The starting design is a 118-residue nanobody that has no well-defined seat on its target, an MPN domain-containing protein from Chloroflexota (the sequence may cover just one domain). All structures and changes in binding described here are computed, and none has been checked by experiment.

Target sequence: MLIISKKTAEEIIKHARDDIPNECCGILAGTENLVRGHWRVSNAEASPYRYRMDPKEFLNVNYVVEENNWEILAFYHSHTKTEAYPSDTDVRLARLVDWPGAYYLLVSLMSPESPVIRGFCITDNGVDEITIEIR

Starting binder: QVQLQESGGGLVQAGGSLRLSCAASGYAVSDLAVGWYRQAPGKEREFVAAILRRGTKFYADSVKGRFTISRDNAKNTVYLQMNSLKPEDTAVYYCAARRRGDGGTLYWGQGTQVTVSS

This is the structural model for those sequences.
Amino acid sequence: MLIISKKTAEEIIKHARDDIPNECCGILAGTENLVRGHWRVSNAEASPYRYRMDPKEFLNVNYVVEENNWEILAFYHSHTKTEAYPSDTDVRLARLVDWPGAYYLLVSLMSPESPVIRGFCITDNGVDEITIEIR
Amino acid sequence: QVQLQESGGGLVQAGGSLRLSCAASGYAVSDLAVGWYRQAPGKEREFVAAILRRGTKFYADSVKGRFTISRDNAKNTVYLQMNSLKPEDTAVYYCAARRRGDGGTLYWGQGTQVTVSS
Repeated sequence: MLIISKKTAEEIIKHARDDIPNECCGILAGTENLVRGHWRVSNAEASPYRYRMDPKEFLNVNYVVEENNWEILAFYHSHTKTEAYPSDTDVRLARLVDWPGAYYLLVSLMSPESPVIRGFCITDNGVDEITIEIR
Repeated sequence: QVQLQESGGGLVQAGGSLRLSCAASGYAVSDLAVGWYRQAPGKEREFVAAILRRGTKFYADSVKGRFTISRDNAKNTVYLQMNSLKPEDTAVYYCAARRRGDGGTLYWGQGTQVTVSS
């Protein structure tokens, strides 16, 4: 389970919309299951179909996370034309990143008037959806 | 106060290897985030690699697969193993450290020259 504020959920959706036609990506961090900070990260692929976080920006987020004694709780990215479910490519990339304890959030703009956020645990054993609680 | 001393630079032929060392004093390296940066003539200083306090490692795309960052807590030293060196890797290499609670301040070493001949 991951707990995010209403403001954070709105910012993730705004980020996804701002970056159309490209996929956006970003990072959520905090303590235990509670998100306390979020960051937009540049998509180094600049693509409507793929994402890759800019390595320098990712490193800089980690400096802030360490400064606050937080953990990275989730990575997020958007799908501009498909549902909020990880693609085969997303699963392979998640397994390569192999960030213990992090969830993967998908923001779908397939229905632009009704954006969808879903969260997943991605392991070698598969993809399991998690509960996202918006407070 | 964190003090850093780089060593291990030099002249090497393309395809060769070097290992840079960043010896820290004044603070335990296990409590630092340490990075390597480089600056070629006429270019801005660029990120190369970093190791965080928790051991997580980061690499610039240009060096991933060729360079390896590591840390030896007993020697209070961070290493950059540079393999398959290219002329484009020619630069002054700097290590930099930051500690928690320092507002993001970077403590820089003096730099060590790496020259890769073709």

Residues are numbered sequentially along each chain, not by an antibody scheme. Each step makes one or two swaps in the working design, the best binder so far, and is judged against it.

Step 1 makes T56D in the binder's CDR2 loop and R98S in CDR3; without a settled pose, neither old residue has assignable contacts. Predicted binding is weaker. The variant cannot be placed reliably either, so contacts offer no explanation, and the starting design stays.

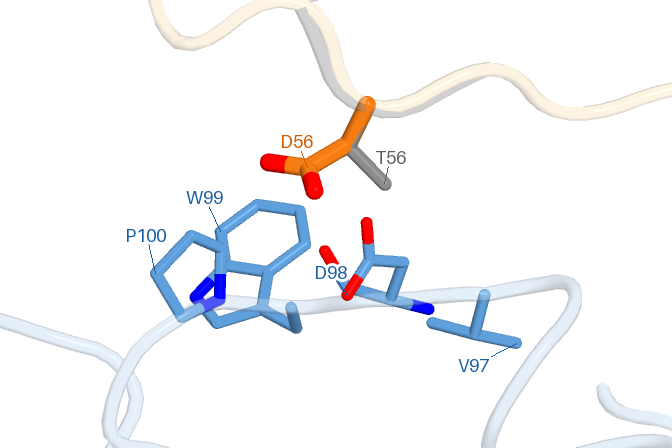
T56D near target V97, D98, W99 and P100, with the old binder overlaid on the new pose, the old side chain gray, the new one orange and target residues blue. Only one of the repeated predictions is pictured each time, with dashes for its possible hydrogen bonds; the text counts only contacts that most of the models share.

Step 2 pairs V34M in CDR1 with L106F in CDR3, again with no old contacts to go on. The pair comes out ahead in the prediction, and the binder takes up a defined pose. Its F106 rests against target Y63, while M34 makes no lasting contact. Ring-against-ring packing is a plausible reason, though M34 could help from within the fold. Both swaps enter the working design.

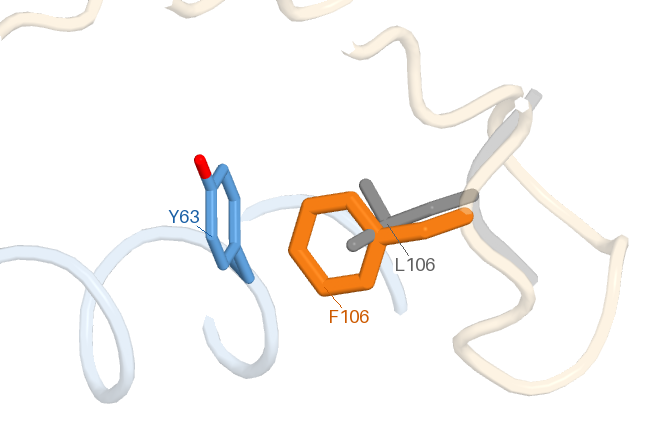
L106F beside target Y63.

Step 3 tries A33W in CDR1 and L52Y in CDR2. Binder A33 only grazes target Y63 and E66, and binder L52 lies against target N62. Predicted affinity falls sharply, and the pose is no longer defined. Two larger aromatics may be more than the space against this target helix allows. Neither is kept.

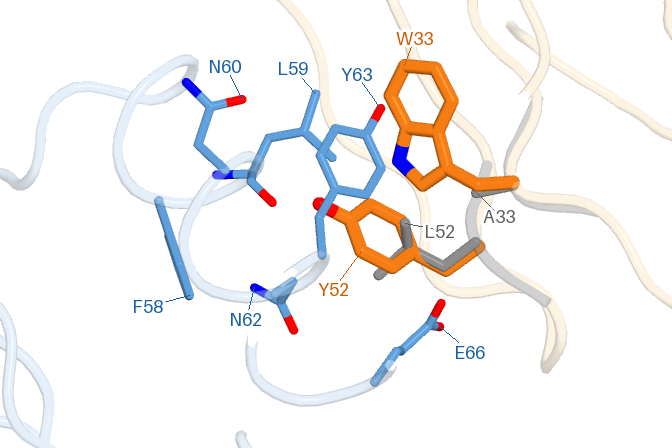
A33W and L52Y overlaid on the earlier pose, with target F58, L59, N60, N62, Y63 and E66.

Step 4 combines F58L and R98D. The binder's F58, in CDR2, sits on the target's F58 and L59, and binder R98 leans on target Y63. This variant is predicted to bind far more weakly, has no reliable placement and is dropped. A short, negative aspartate may be a poor replacement for arginine near the target's acidic E66 and E67, but this step cannot separate the swaps.

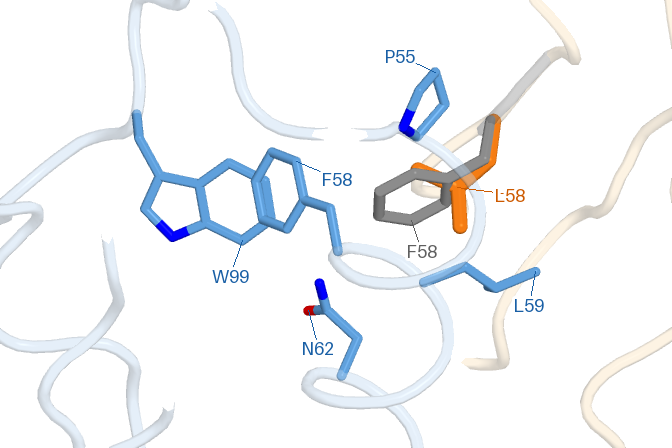
F58L overlaid on the earlier pose, with target P55, F58, L59, N62 and W99.

Step 5 makes L52Q, at the leucine that meets target N62, and R99S, at a CDR3 arginine that just reaches target E67. The variant comes out behind in the prediction, with its pose uncertain. The cost could lie in making a hydrophobic contact polar, in losing positive charge near a glutamate, or in both.

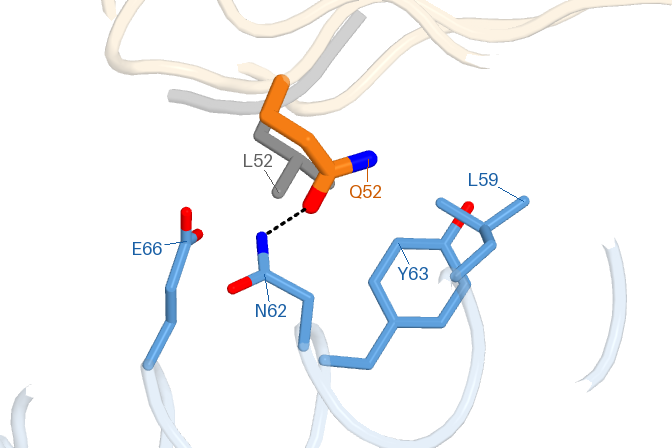
L52Q with target L59, N62, Y63 and E66.

Step 6 takes R99S with Y59K instead. Binder Y59, in CDR2, brushes target P55, much as binder R99 brushes target E67. Together the swaps are predicted to impair binding, and no dependable pose emerges. R99S is common to this step and the previous one, which makes it a suspect without isolating it. The working design is unchanged.

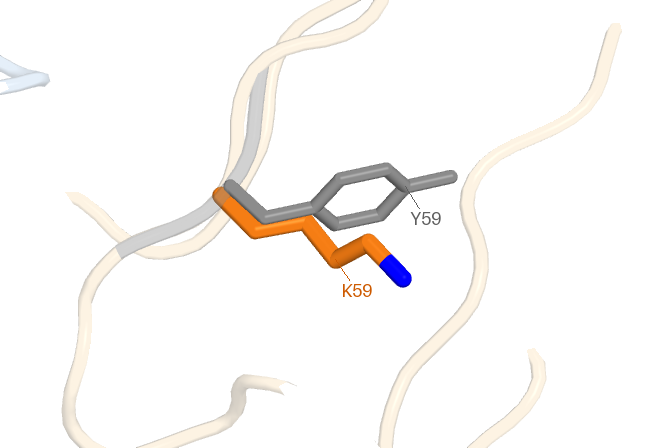
Y59K, with no target residue near enough to draw.

Step 7 introduces A33P and R98K. The old alanine is at the edge of contact with target Y63 and E66, and the arginine lies along Y63. Predicted binding is stronger. Binder P33 and K98 both press on Y63, and binder R53 now packs against target E66 and forms hydrogen bonds with it through backbone atoms, although framework F47 leaves target K56. Proline may add a compact nonpolar surface while stiffening CDR1, and lysine preserves a long, positive side chain. Both swaps are carried forward.

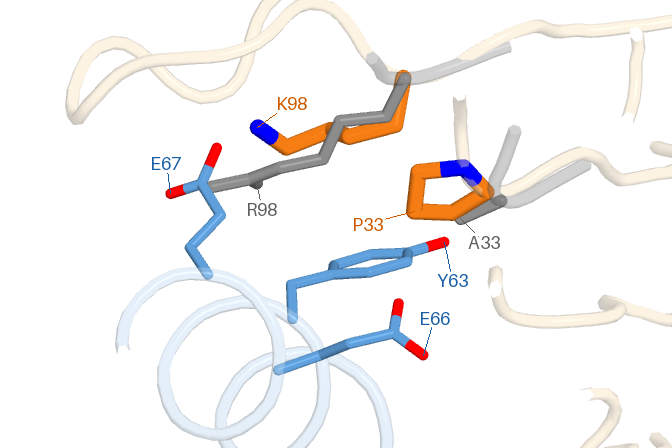
A33P and R98K with target Y63, E66 and E67.

Step 8 tests L52Y alone. In the working design, binder L52 nestles among target N62, Y63 and E66. The swap is predicted to impair binding severely, and the binder loses its defined position. The likely reason is that a long, rigid tyrosine does not fit where leucine does, which may also account for some of step 3. Leucine stays.

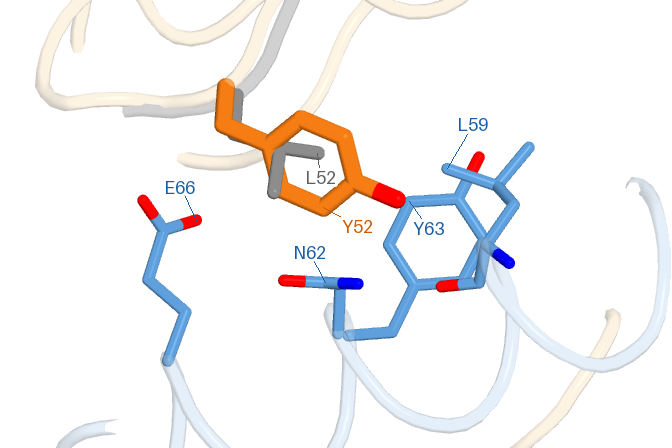
L52Y overlaid on the earlier pose, with target L59, N62, Y63 and E66.

Step 9 tests F58L alone, where the binder's phenylalanine contacts target F58, L59 and N62. Predicted affinity rises greatly. The leucine still packs against target F58 and L59, and the pose shifts. Binder L32 reaches target E66, and binder P33 gains packing with target L59 and a backbone hydrogen bond to Y63. In exchange, binder L52 leaves Y63 and E66, and the backbone of binder R53 gives up its hydrogen bond to E66. A smaller hydrophobic side chain probably lets CDR1 settle closer. F58L joins the working design, and R98D becomes the likelier cause of the result in step 4, though the background differed.

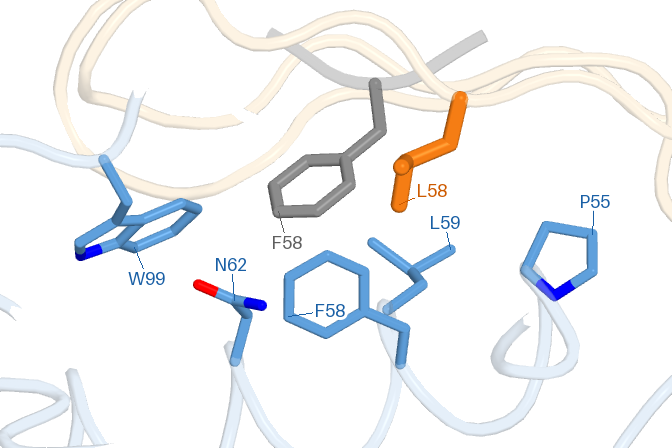
F58L with target P55, F58, L59, N62 and W99.

Step 10 changes CDR3 with G101A and F106Y. The backbone of binder G101 hydrogen-bonds to target E67, and binder F106 rests on target Y63. The pair comes out far behind in the prediction. A101 has no stable contact, and Y106 only skims target N60 and Y63. Binder L32 and R100 also lose contacts with target E66, as does P33 with target L59. The loop may need glycine's backbone freedom, although the new hydroxyl could also matter. The variant is set aside.

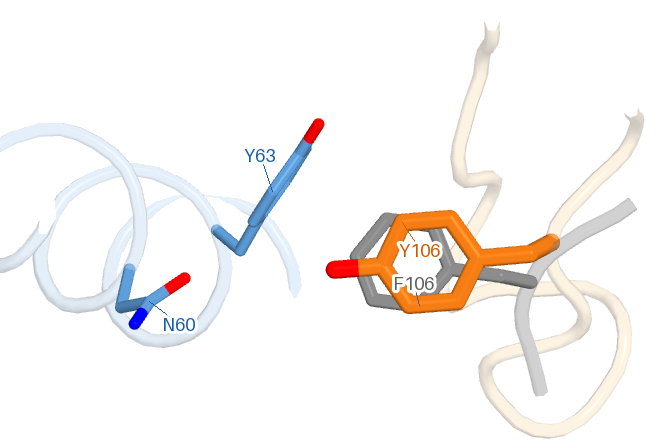
F106Y beside target N60 and Y63.

Step 11 changes CDR1 with L32H and P33M. Binder L32 lies on target E66, while P33 packs against target L59 and Y63 and hydrogen-bonds to Y63 through its backbone. Predicted binding is much weaker. H32 finds no steady partner, and M33 spreads over target N62, Y63 and E66 without that bond. Binder R100 trades its polar links to E66 for a hydrogen bond to target N69. The pair seems to disturb the close fit of CDR1, and neither swap is kept.

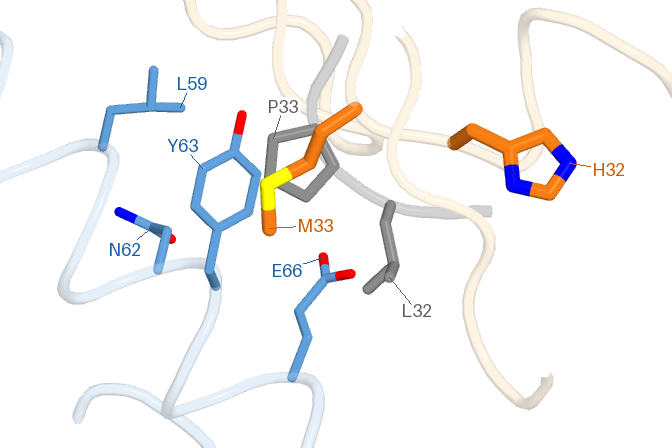
L32H and P33M with target L59, N62, Y63 and E66.

Step 12 makes Y59F and R100I. Binder Y59 lightly touches target P55; binder R100 forms a salt bridge with target E66 and a hydrogen bond to its backbone. The variant is predicted to bind more weakly. F59 touches P55 just as lightly, and I100 merely packs against E66, while CDR1 loses contacts with target L59, Y63 and E66. Isoleucine supplies neither charge nor a side-chain hydrogen bond, making it the more likely cause. The working design stands.

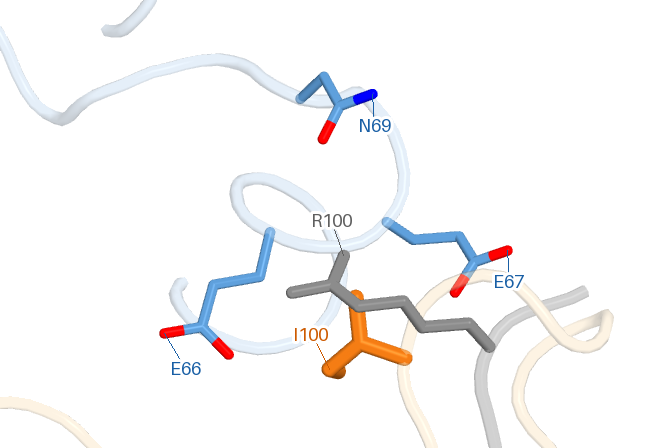
R100I with target E66, E67 and N69.

Step 13 pairs P33F, at the proline seated on target L59 and Y63, with D102E, at a CDR3 aspartate in marginal contact with target E67. Predicted affinity falls steeply. F33 still packs against L59 and Y63 but lacks the backbone hydrogen bond, and E102 remains marginal. Binder K98 gains a salt bridge to E67, yet binder L32 and R53 lose their packing with target E66, and F47 with target P55. The bulky ring may wedge the surfaces apart. Both swaps are discarded.

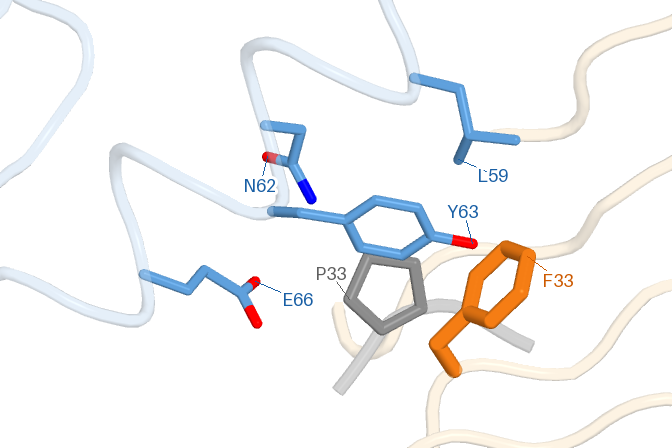
P33F with target L59, N62, Y63 and E66.

Step 14 is R99K alone, at the binder arginine that grazes target E67. Predicted binding is about the same. Lysine grazes E67 too, suggesting that either positive side chain serves at this peripheral spot. The working design retains arginine.

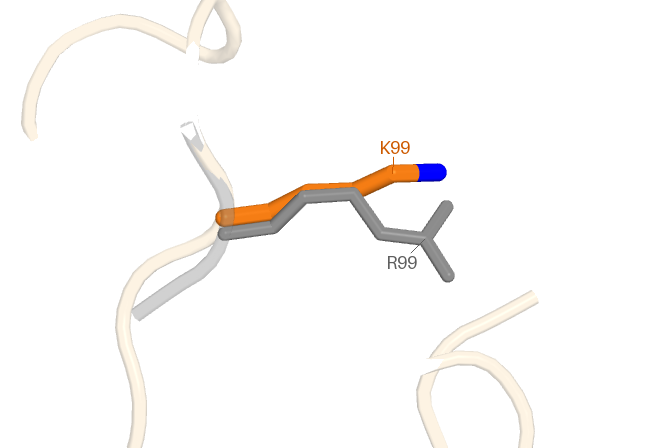
R99K, with no target residue near enough to draw.

Step 15 is F106Y alone, at the binder ring that rests on target Y63. It comes out roughly level in the prediction, and phenylalanine stays. Tyrosine keeps the packing with Y63, so its hydroxyl appears tolerated. That points to G101A, alone or in combination, as the problem in step 10.

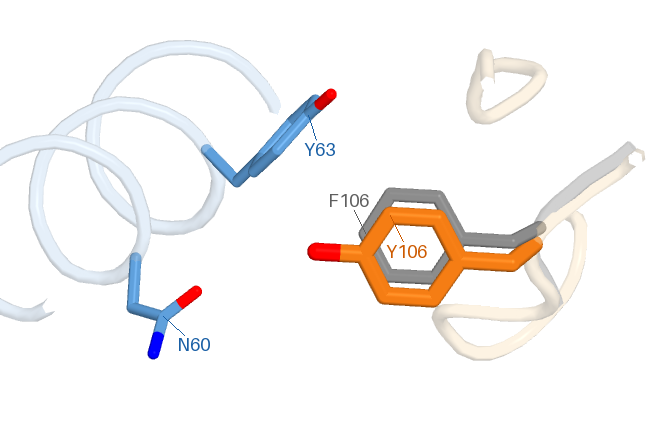
F106Y with target N60 and Y63.

Step 16 combines R99S and R100Y, replacing the binder arginine that skims target E67 and the one salt-bridged to target E66. The result is predicted to bind far more weakly. S99 has no lasting contact. Y100 packs against target Y63, E66 and E67 and hydrogen-bonds to E66, but the salt bridge is gone and binder L32 and P33 lose contacts. The new packing apparently cannot repay a loosened CDR1 and the loss of positive charge beside an acidic patch. Both arginines remain.

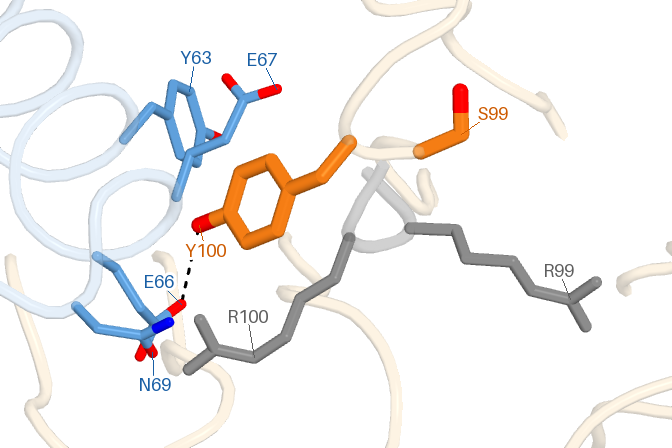
R99S and R100Y with target Y63, E66, E67 and N69.

Step 17 makes P33A, restoring the binder's original residue where proline contacts target L59 and Y63. Predicted affinity falls. Alanine still meets Y63 but loses L59 and the backbone hydrogen bond, and binder L32 comes off target E66. Binder R100 moves its salt bridge from E66 to target E71, packs against E66 and hydrogen-bonds to the backbone of target W70. This single swap shows that proline itself contributes in the model, probably through its shape and rigidity, and it stays.

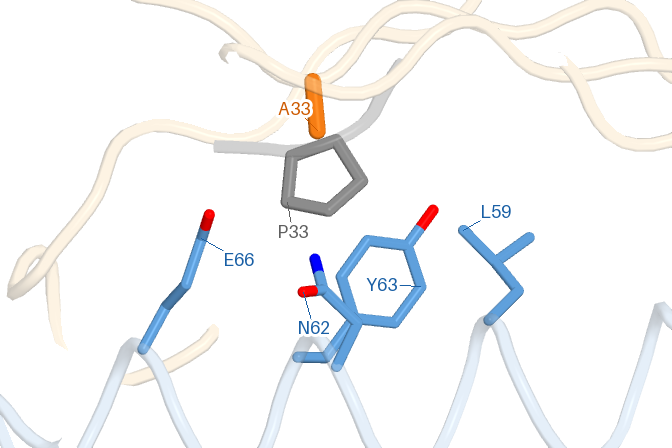
P33A with target L59, N62, Y63 and E66.

Step 18 tries L52I and G101L. Binder L52 now lies against target N62 and W99, and binder G101 makes its backbone hydrogen bond to target E67. The swaps are predicted to impair binding greatly. I52 keeps the same partners, whereas L101 has no stable contact and CDR1 again loosens. New contacts from binder K98 to E67, and from R100 to target E66 and N69, do not compensate. As in step 10, losing glycine is the likelier cause, though L52I is not tested alone.

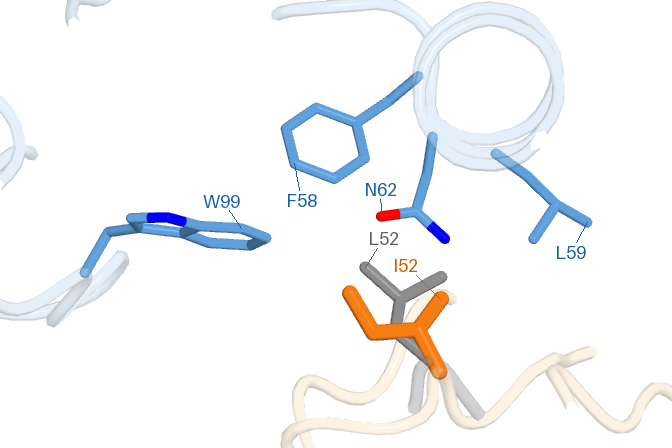
L52I with target F58, L59, N62 and W99.

The best design overall is the one from step 9, carrying A33P, V34M, F58L, R98K and L106F. It is predicted to bind far more tightly than the starting design, with a confidently modelled interface.

Final binder: QVQLQESGGGLVQAGGSLRLSCAASGYAVSDLPMGWYRQAPGKEREFVAAILRRGTKLYADSVKGRFTISRDNAKNTVYLQMNSLKPEDTAVYYCAAKRRGDGGTFYWGQGTQVTVSS

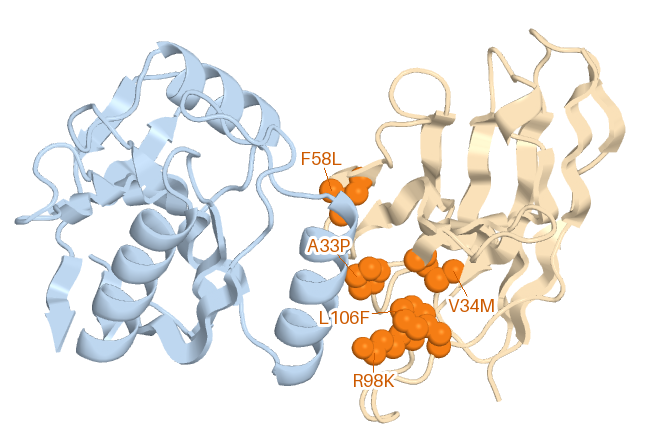
The whole final complex, with the target pale blue, the binder pale orange and the side chains that differ from the start as orange spheres.

The predictions favor a binder that covers the target's helical stretch from P55 to E67, with compact hydrophobic residues over F58, L59 and Y63 and positive charge toward E66 and E67. The clearest preferences, each backed by a single swap, are leucine over phenylalanine at binder position 58, proline over alanine at 33, and leucine over tyrosine at 52. Target Y63 is a hub, met by binder P33, the long side chain of K98 and an aromatic ring at 106, where phenylalanine and tyrosine do about equally well.

At the acidic end, the predictions favor binder R100 for its salt bridge to E66 and G101 for its backbone bond to E67, though this evidence comes from paired swaps. Either arginine or lysine suits position 99. Binder L32 and R53 also engage target E66, and binder R54 and T56 lie against the target's loop residue W99. At the other end, binder F47 covers target P55, K56 and L59, binder A50 meets L59, and binder D61 forms a salt bridge with target R52; these three binder positions are never varied.

The predictions argue against bulky residues at binder positions 33 and 52, any side chain at 101, and removing positive charge from 98 to 100. New CDR3 contacts are not favored when they come at the cost of CDR1's close fit against the helix.